Researcher: A proline in a loop of the target, the sarcosine oxidase gamma subunit from Alphaproteobacteria, lies within the patch that this 64-residue minibinder covers.

The target sequence is: MSDPVSALGGGSFDGFASIREVGPLGMITLRAKPEVKGLAAAVKAAVGTGLPAVRRIEVQGTKAAAWMSPDEYLLILPLAEVGKALALLDKGLKGNHYLAVDVSDARAVFRIEGAKADQVLAKLCPVDLAAMAPGEVRRTRAAQVAVAFWREGAGYSLVSFRSVAGYVMGLLTHSAQPGSELDAG

The starting binder is: MTYQEKVYAEMSEEDRKNVKKKIKRLKEEGRKDVFYALENNLGDPIVTPKEYAGFMKNYLRIFD

How do they fit together?

Modeller: Every structure and binding effect here is a computed prediction, with no laboratory measurement behind it. The binder's third and fourth helices lie against the target around that proline, Pro126, and along the stretch from Arg138 to Gln144. Each step is compared with the parent, the best design so far.

Researcher: The first step is Y59F, in helix 4, where binder Tyr59 rests against target Ala143. Is it predicted to raise, lower or preserve binding?

Modeller: To lower it, so the parent stays. The variant has no reliable placement on the target. Only a hydroxyl is removed, which suggests that it matters in this parent, but the contacts don't show why.

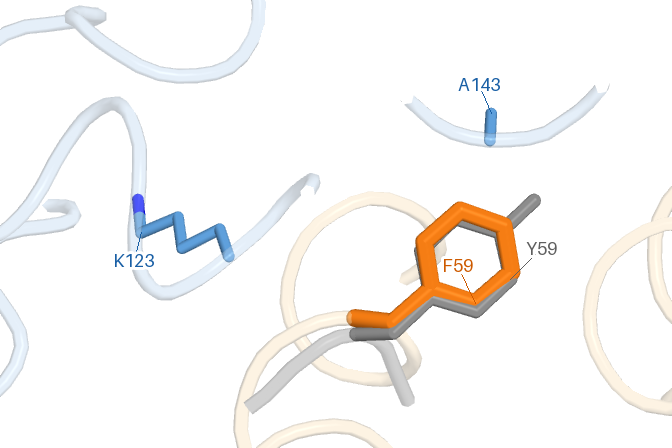
Y59F near target Lys123 and Ala143, with the old side chain gray, the new one orange and target residues blue. Each close-up shows one of several predicted models, with close polar atoms joined by dashes; the description keeps to bonds found in a majority of the models.

Researcher: Next come N40G and R61K together. Binder Asn40 lies against target Arg141, with a backbone hydrogen bond to it, while binder Arg61 hydrogen-bonds to the backbone of target Glu181 and Leu182. Does the pair leave binding unchanged?

Modeller: Yes, predicted binding is about the same, and neither is kept. Gly40 retains the backbone bond, Lys61 only grazes Leu182, and binder Asn41 now meets Arg141. Both original side chains may be dispensable, though opposing effects could cancel.

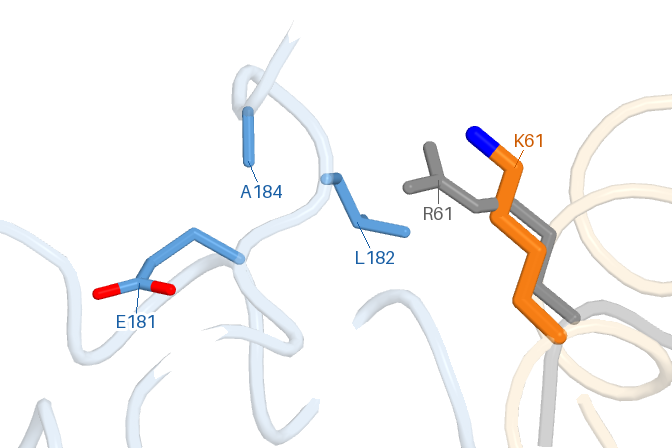
R61K beside target Glu181, Leu182 and Ala184.

Researcher: Binder Asp33, in helix 3, just brushes target Gln144. Would I regret ordering D33N?

Modeller: Not really; computed binding is unchanged, and the parent stays. Asn33 makes the same faint contact, so the negative charge seems unnecessary.

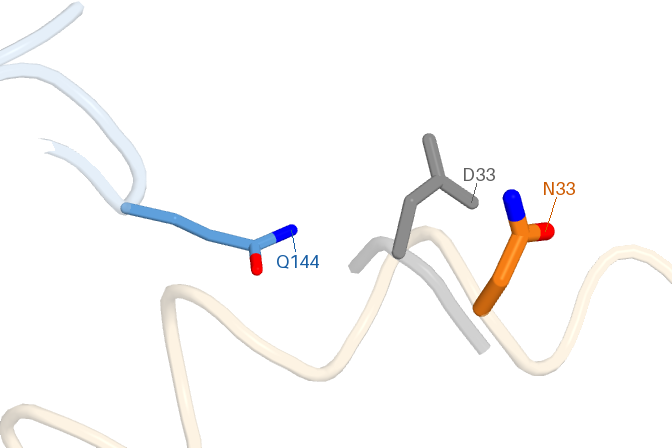
D33N beside target Gln144.

Researcher: D33L puts leucine in that same spot by Gln144. Is it correct to say this variant outperforms the parent?

Modeller: No, it is predicted to underperform and is dropped. No dependable bound arrangement emerges. Since aspartate and asparagine both serve, this position at the rim may prefer a small polar group that interacts well with water.

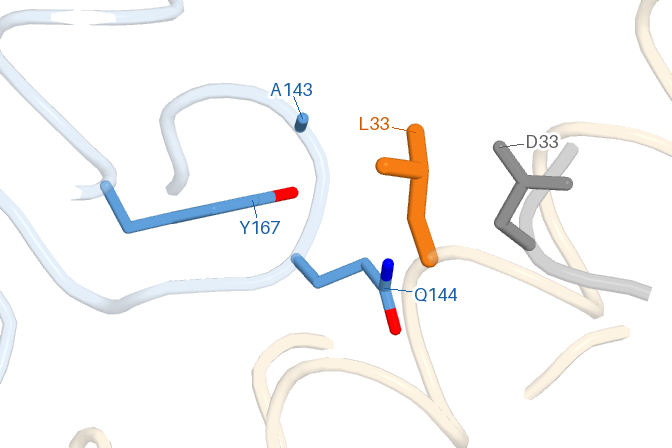
D33L laid onto the parent's pose, with target Ala143, Gln144 and Tyr167.

Researcher: N40L replaces the helix 3 asparagine that lies against target Arg141. Does binding rise, fall or hold?

Modeller: It rises in the prediction, and this becomes the parent. Leu40 contacts both Arg141 and Gln144 of the target, although the backbone bond goes. Elsewhere, binder Asp44 gains a salt bridge to Arg141, and binder Glu51 and Tyr59 reach target Pro126 and Lys123, respectively. Arginine and glutamine have hydrocarbon stems beneath their polar tips, and leucine plausibly covers those.

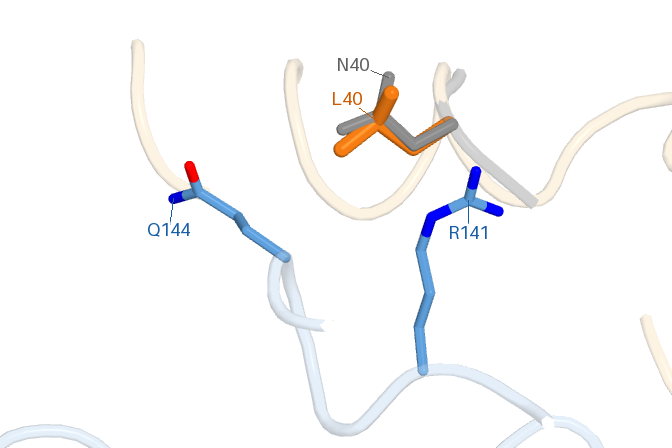
N40L with target Arg141 and Gln144.

Researcher: Binder Ile62, in helix 4, now touches target Lys123 and His174, with a backbone hydrogen bond to the histidine. Does I62L leave binding unchanged?

Modeller: No, modelled binding goes up, and the substitution is carried forward. Leu62 keeps both neighbors and adds target Ser175. Binder Asn41 meets target Arg141, while the Asp44 salt bridge disappears. Leucine has the same volume as isoleucine but branches farther from the backbone, so the gain probably reflects shape.

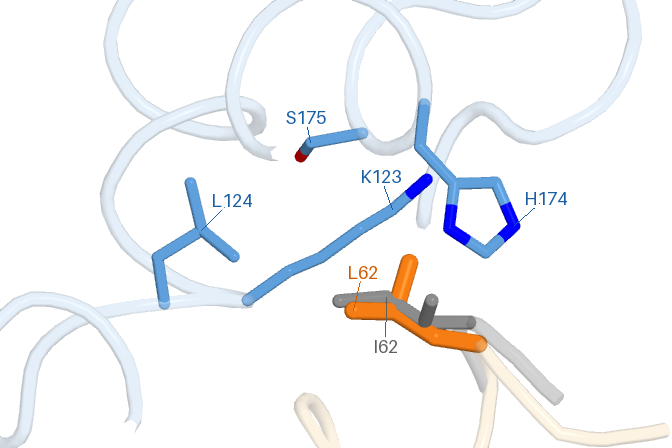
I62L among target Lys123, Leu124, His174 and Ser175.

Researcher: L40T changes the binder leucine spanning target Arg141 and Gln144. Is that an order I'd regret?

Modeller: Not really; expected binding is about level, and Leu40 stays. Thr40 touches only Arg141, where the binder's Asp44 salt bridge returns and its Asn41 contact goes. That exchange may offset the shorter reach, so leucine isn't the only workable choice.

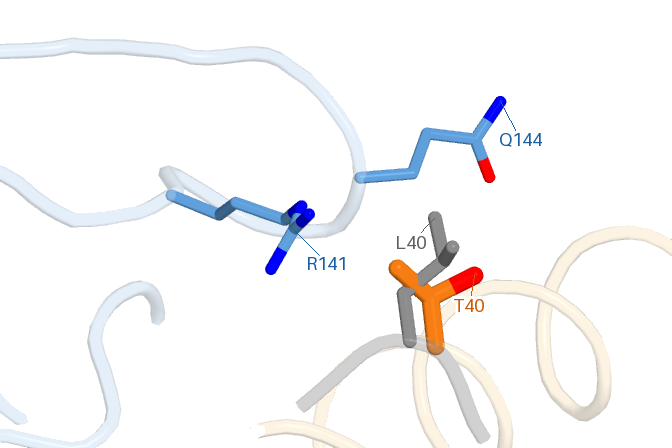
L40T with target Arg141 and Gln144.

Researcher: Binder Ala37, in helix 3, sits against target Ala143. Is it fair to say A37T outperforms the parent?

Modeller: Yes, it is predicted to, and it becomes the new parent. Thr37 keeps Ala143 and also contacts target Gln144, forming a hydrogen bond. Binder Asn58 gains contact with target Ala122, while binder Tyr59 eases away from target Lys123 and Ala143. Threonine offers a methyl and a hydroxyl, which likely suits a spot where an alanine adjoins a glutamine.

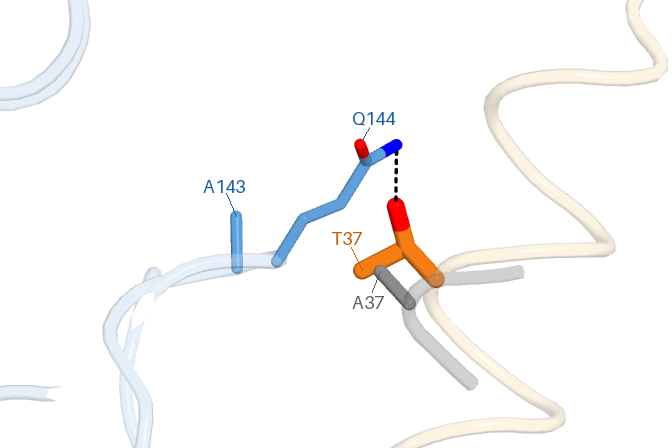
A37T with target Ala143 and Gln144.

Researcher: Binder Phe55, in helix 4, lies across target Leu124, Cys125 and Pro126. Does F55L raise, lower or preserve binding?

Modeller: It lowers predicted binding sharply, so Phe55 stays. The variant can't be placed with confidence. A flat aromatic ring can stack against proline and the adjoining backbone, and the smaller, branched leucine probably can't cover that surface.

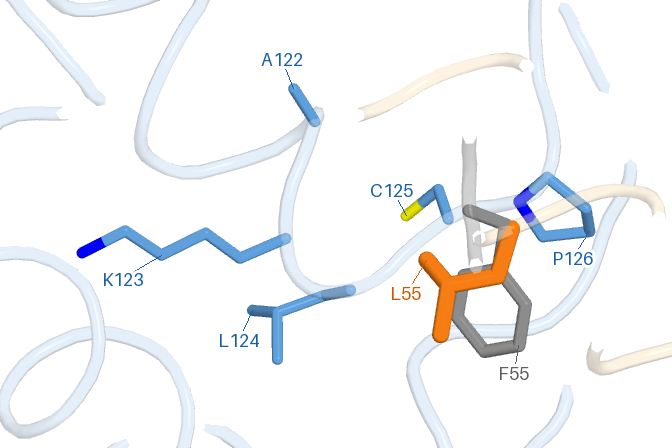
F55L by target Ala122, Lys123, Leu124, Cys125 and Pro126.

Researcher: A helical turn along, binder Asn58 nestles against target Ala122, Lys123 and Leu182. Is binding the same with N58V?

Modeller: No, computed binding falls a long way, and the parent stands. There is no trustworthy complex to inspect. Asn58 hydrogen-bonds to the Ala122 backbone in the starting design, though not in this parent, so the site may want a polar amide. Valine lacks one, and its branching next to the backbone also tends to suit helices poorly.

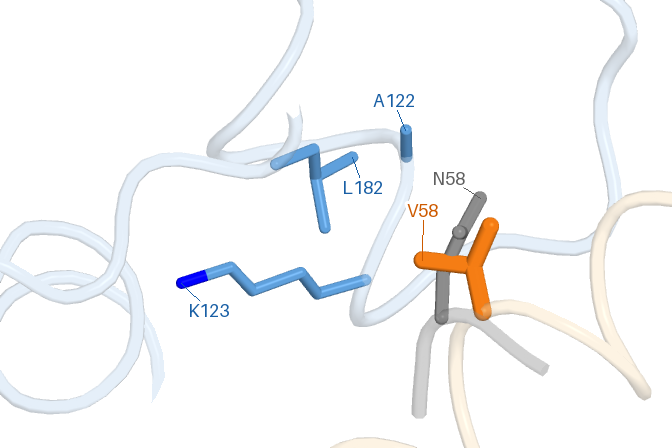
N58V with target Ala122, Lys123 and Leu182.

Researcher: L62F alters the binder leucine that touches target Lys123, His174 and Ser175. Would I be sorry to order it?

Modeller: Probably; predicted binding gets much worse, so Leu62 remains. The variant finds no convincing position on the target. With isoleucine tolerated and leucine preferred, the likely explanation is a space too tight for a rigid ring.

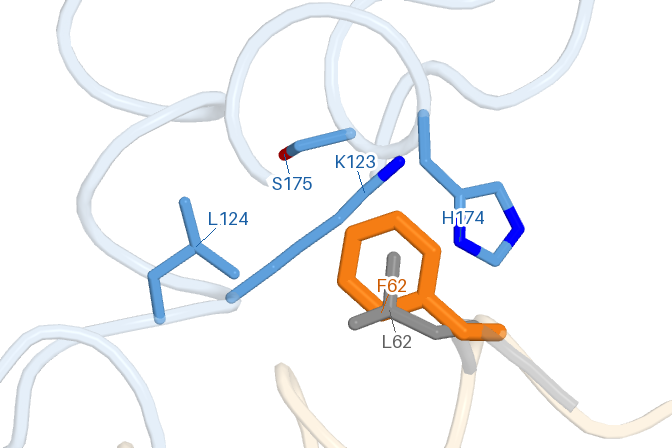
L62F laid onto the parent's pose, with target Lys123, Leu124, His174 and Ser175.

Researcher: Binder Tyr36, in helix 3, leans on target Gln144. Can I say the Y36D variant outperforms the parent?

Modeller: No, the two are on par in the prediction, and Tyr36 is retained. Asp36 hardly reaches Gln144, and binder Asn41 loses contact with target Pro126. The ring apparently contributes little despite touching the target.

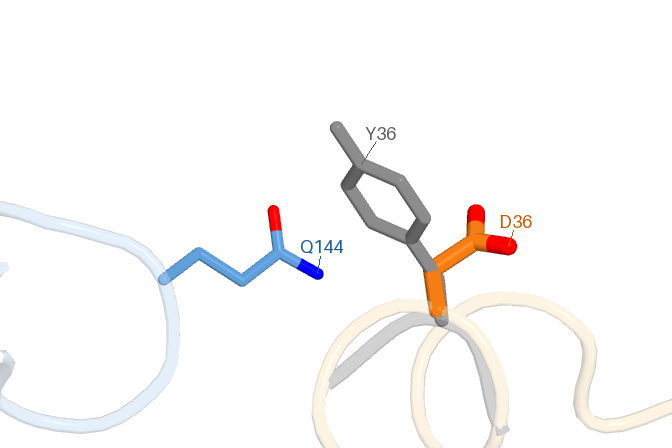
Y36D beside target Gln144.

Researcher: Binder Ile46, in the loop between helices 3 and 4, skims target Arg139. Does I46E strengthen, weaken or preserve binding?

Modeller: It strengthens modelled binding and joins the parent. Glu46 forms a salt bridge with a different target arginine, Arg55. An acidic side chain plausibly suits these positive neighbors better than a hydrophobic one with little to rest on.

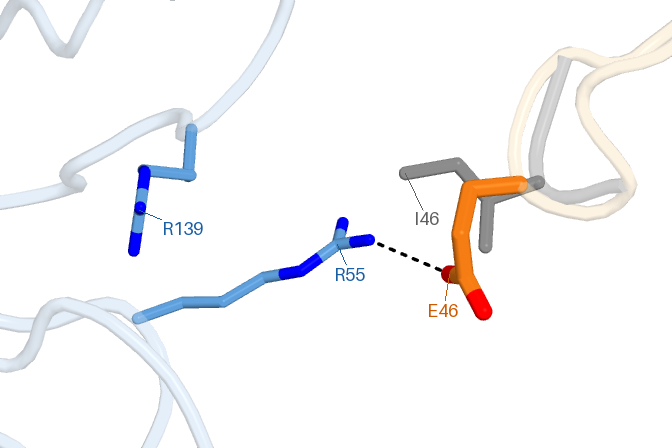
I46E with target Arg55 and Arg139.

Researcher: The next step pairs Y3K with R61T. Binder Tyr3, in helix 1, has no lasting target contact, while binder Arg61 bonds to the backbone of target Glu181 and lies against Leu182. Do they leave binding unchanged?

Modeller: No, predicted binding goes up, and both are kept. Lys3 also lacks a lasting contact, and Thr61 only brushes target Lys123 and Leu182. Binder Asn58 regains its bond to the target's Ala122 backbone, but binder Glu46 loses its salt bridge and binder Glu51 its bond to the target's Asp128 backbone. These mixed changes don't explain the gain, and neither substitution can be credited alone.

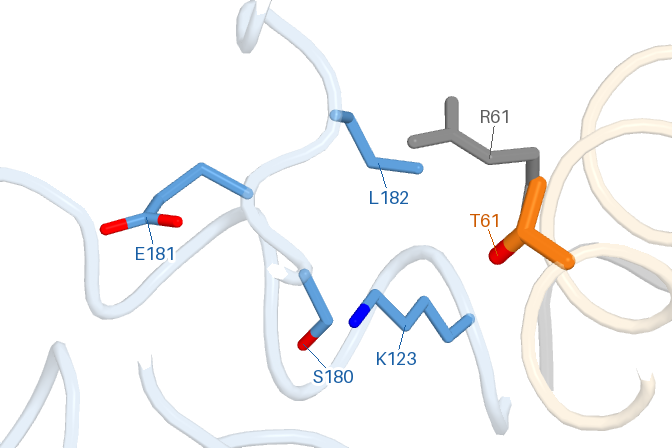
R61T near target Lys123, Ser180, Glu181 and Leu182.

Researcher: Y59F comes up again, with binder Tyr59 now only lightly touching target Lys123 and Ala143. Would I regret ordering it in this background?

Modeller: Not really; computed binding is about the same, and the parent stays. Phe59 makes the same light contacts. This substitution hurts in the starting design, so its cost seems to depend on context, perhaps on how closely the ring meets the target.

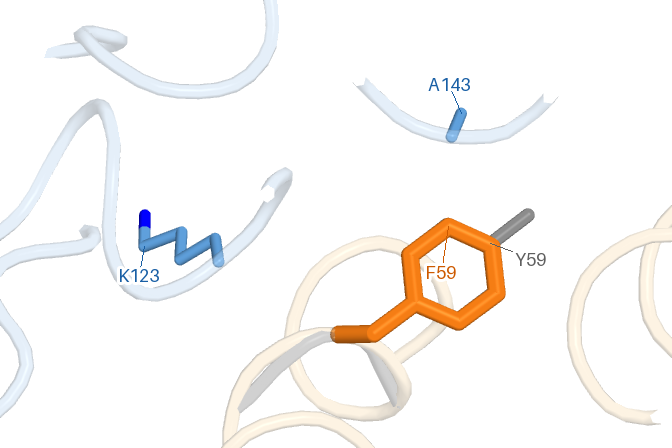
Y59F near target Lys123 and Ala143.

Researcher: Which design is best overall?

Modeller: The one carrying Y3K, A37T, N40L, I46E, R61T and I62L. It is predicted to bind far better than the start, with a confidently modelled interface.

Its sequence is: MTKQEKVYAEMSEEDRKNVKKKIKRLKEEGRKDVFYTLELNLGDPEVTPKEYAGFMKNYLTLFD

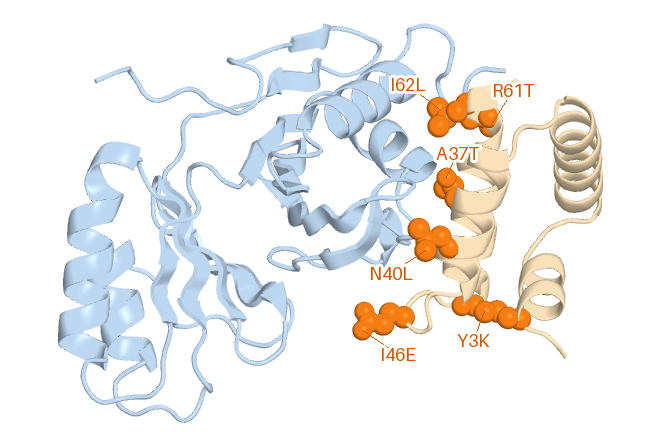
The final complex, with the target pale blue, the binder pale orange and side chains that differ from the start as orange spheres.

Researcher: What does this target want from a binder?

Modeller: On binder helix 4, the predictions favor an aromatic ring at 55 over target Leu124 to Pro126, asparagine at 58 by the target's Ala122 backbone, and leucine at 62 against target Lys123, His174 and Ser175. On helix 3, they favor threonine at 37, hydrogen-bonding to target Gln144, and leucine or threonine at 40 against target Arg141.

Complementary charges surround these contacts. Binder Asp44, Lys50 and Glu51 pair with target Arg141, Asp128 and Arg138, respectively, though no step tests them directly. Glutamate is favored at binder position 46, even though its salt bridge is absent from the final model. Position 36 can do without its ring, and 61 without its arginine.

The predictions argue most strongly against shrinking binder Phe55 to leucine, putting valine at 58 or enlarging Leu62 to phenylalanine. They also favor keeping position 33 polar and retaining Tyr59, whose hydroxyl matters in one background but not in the other.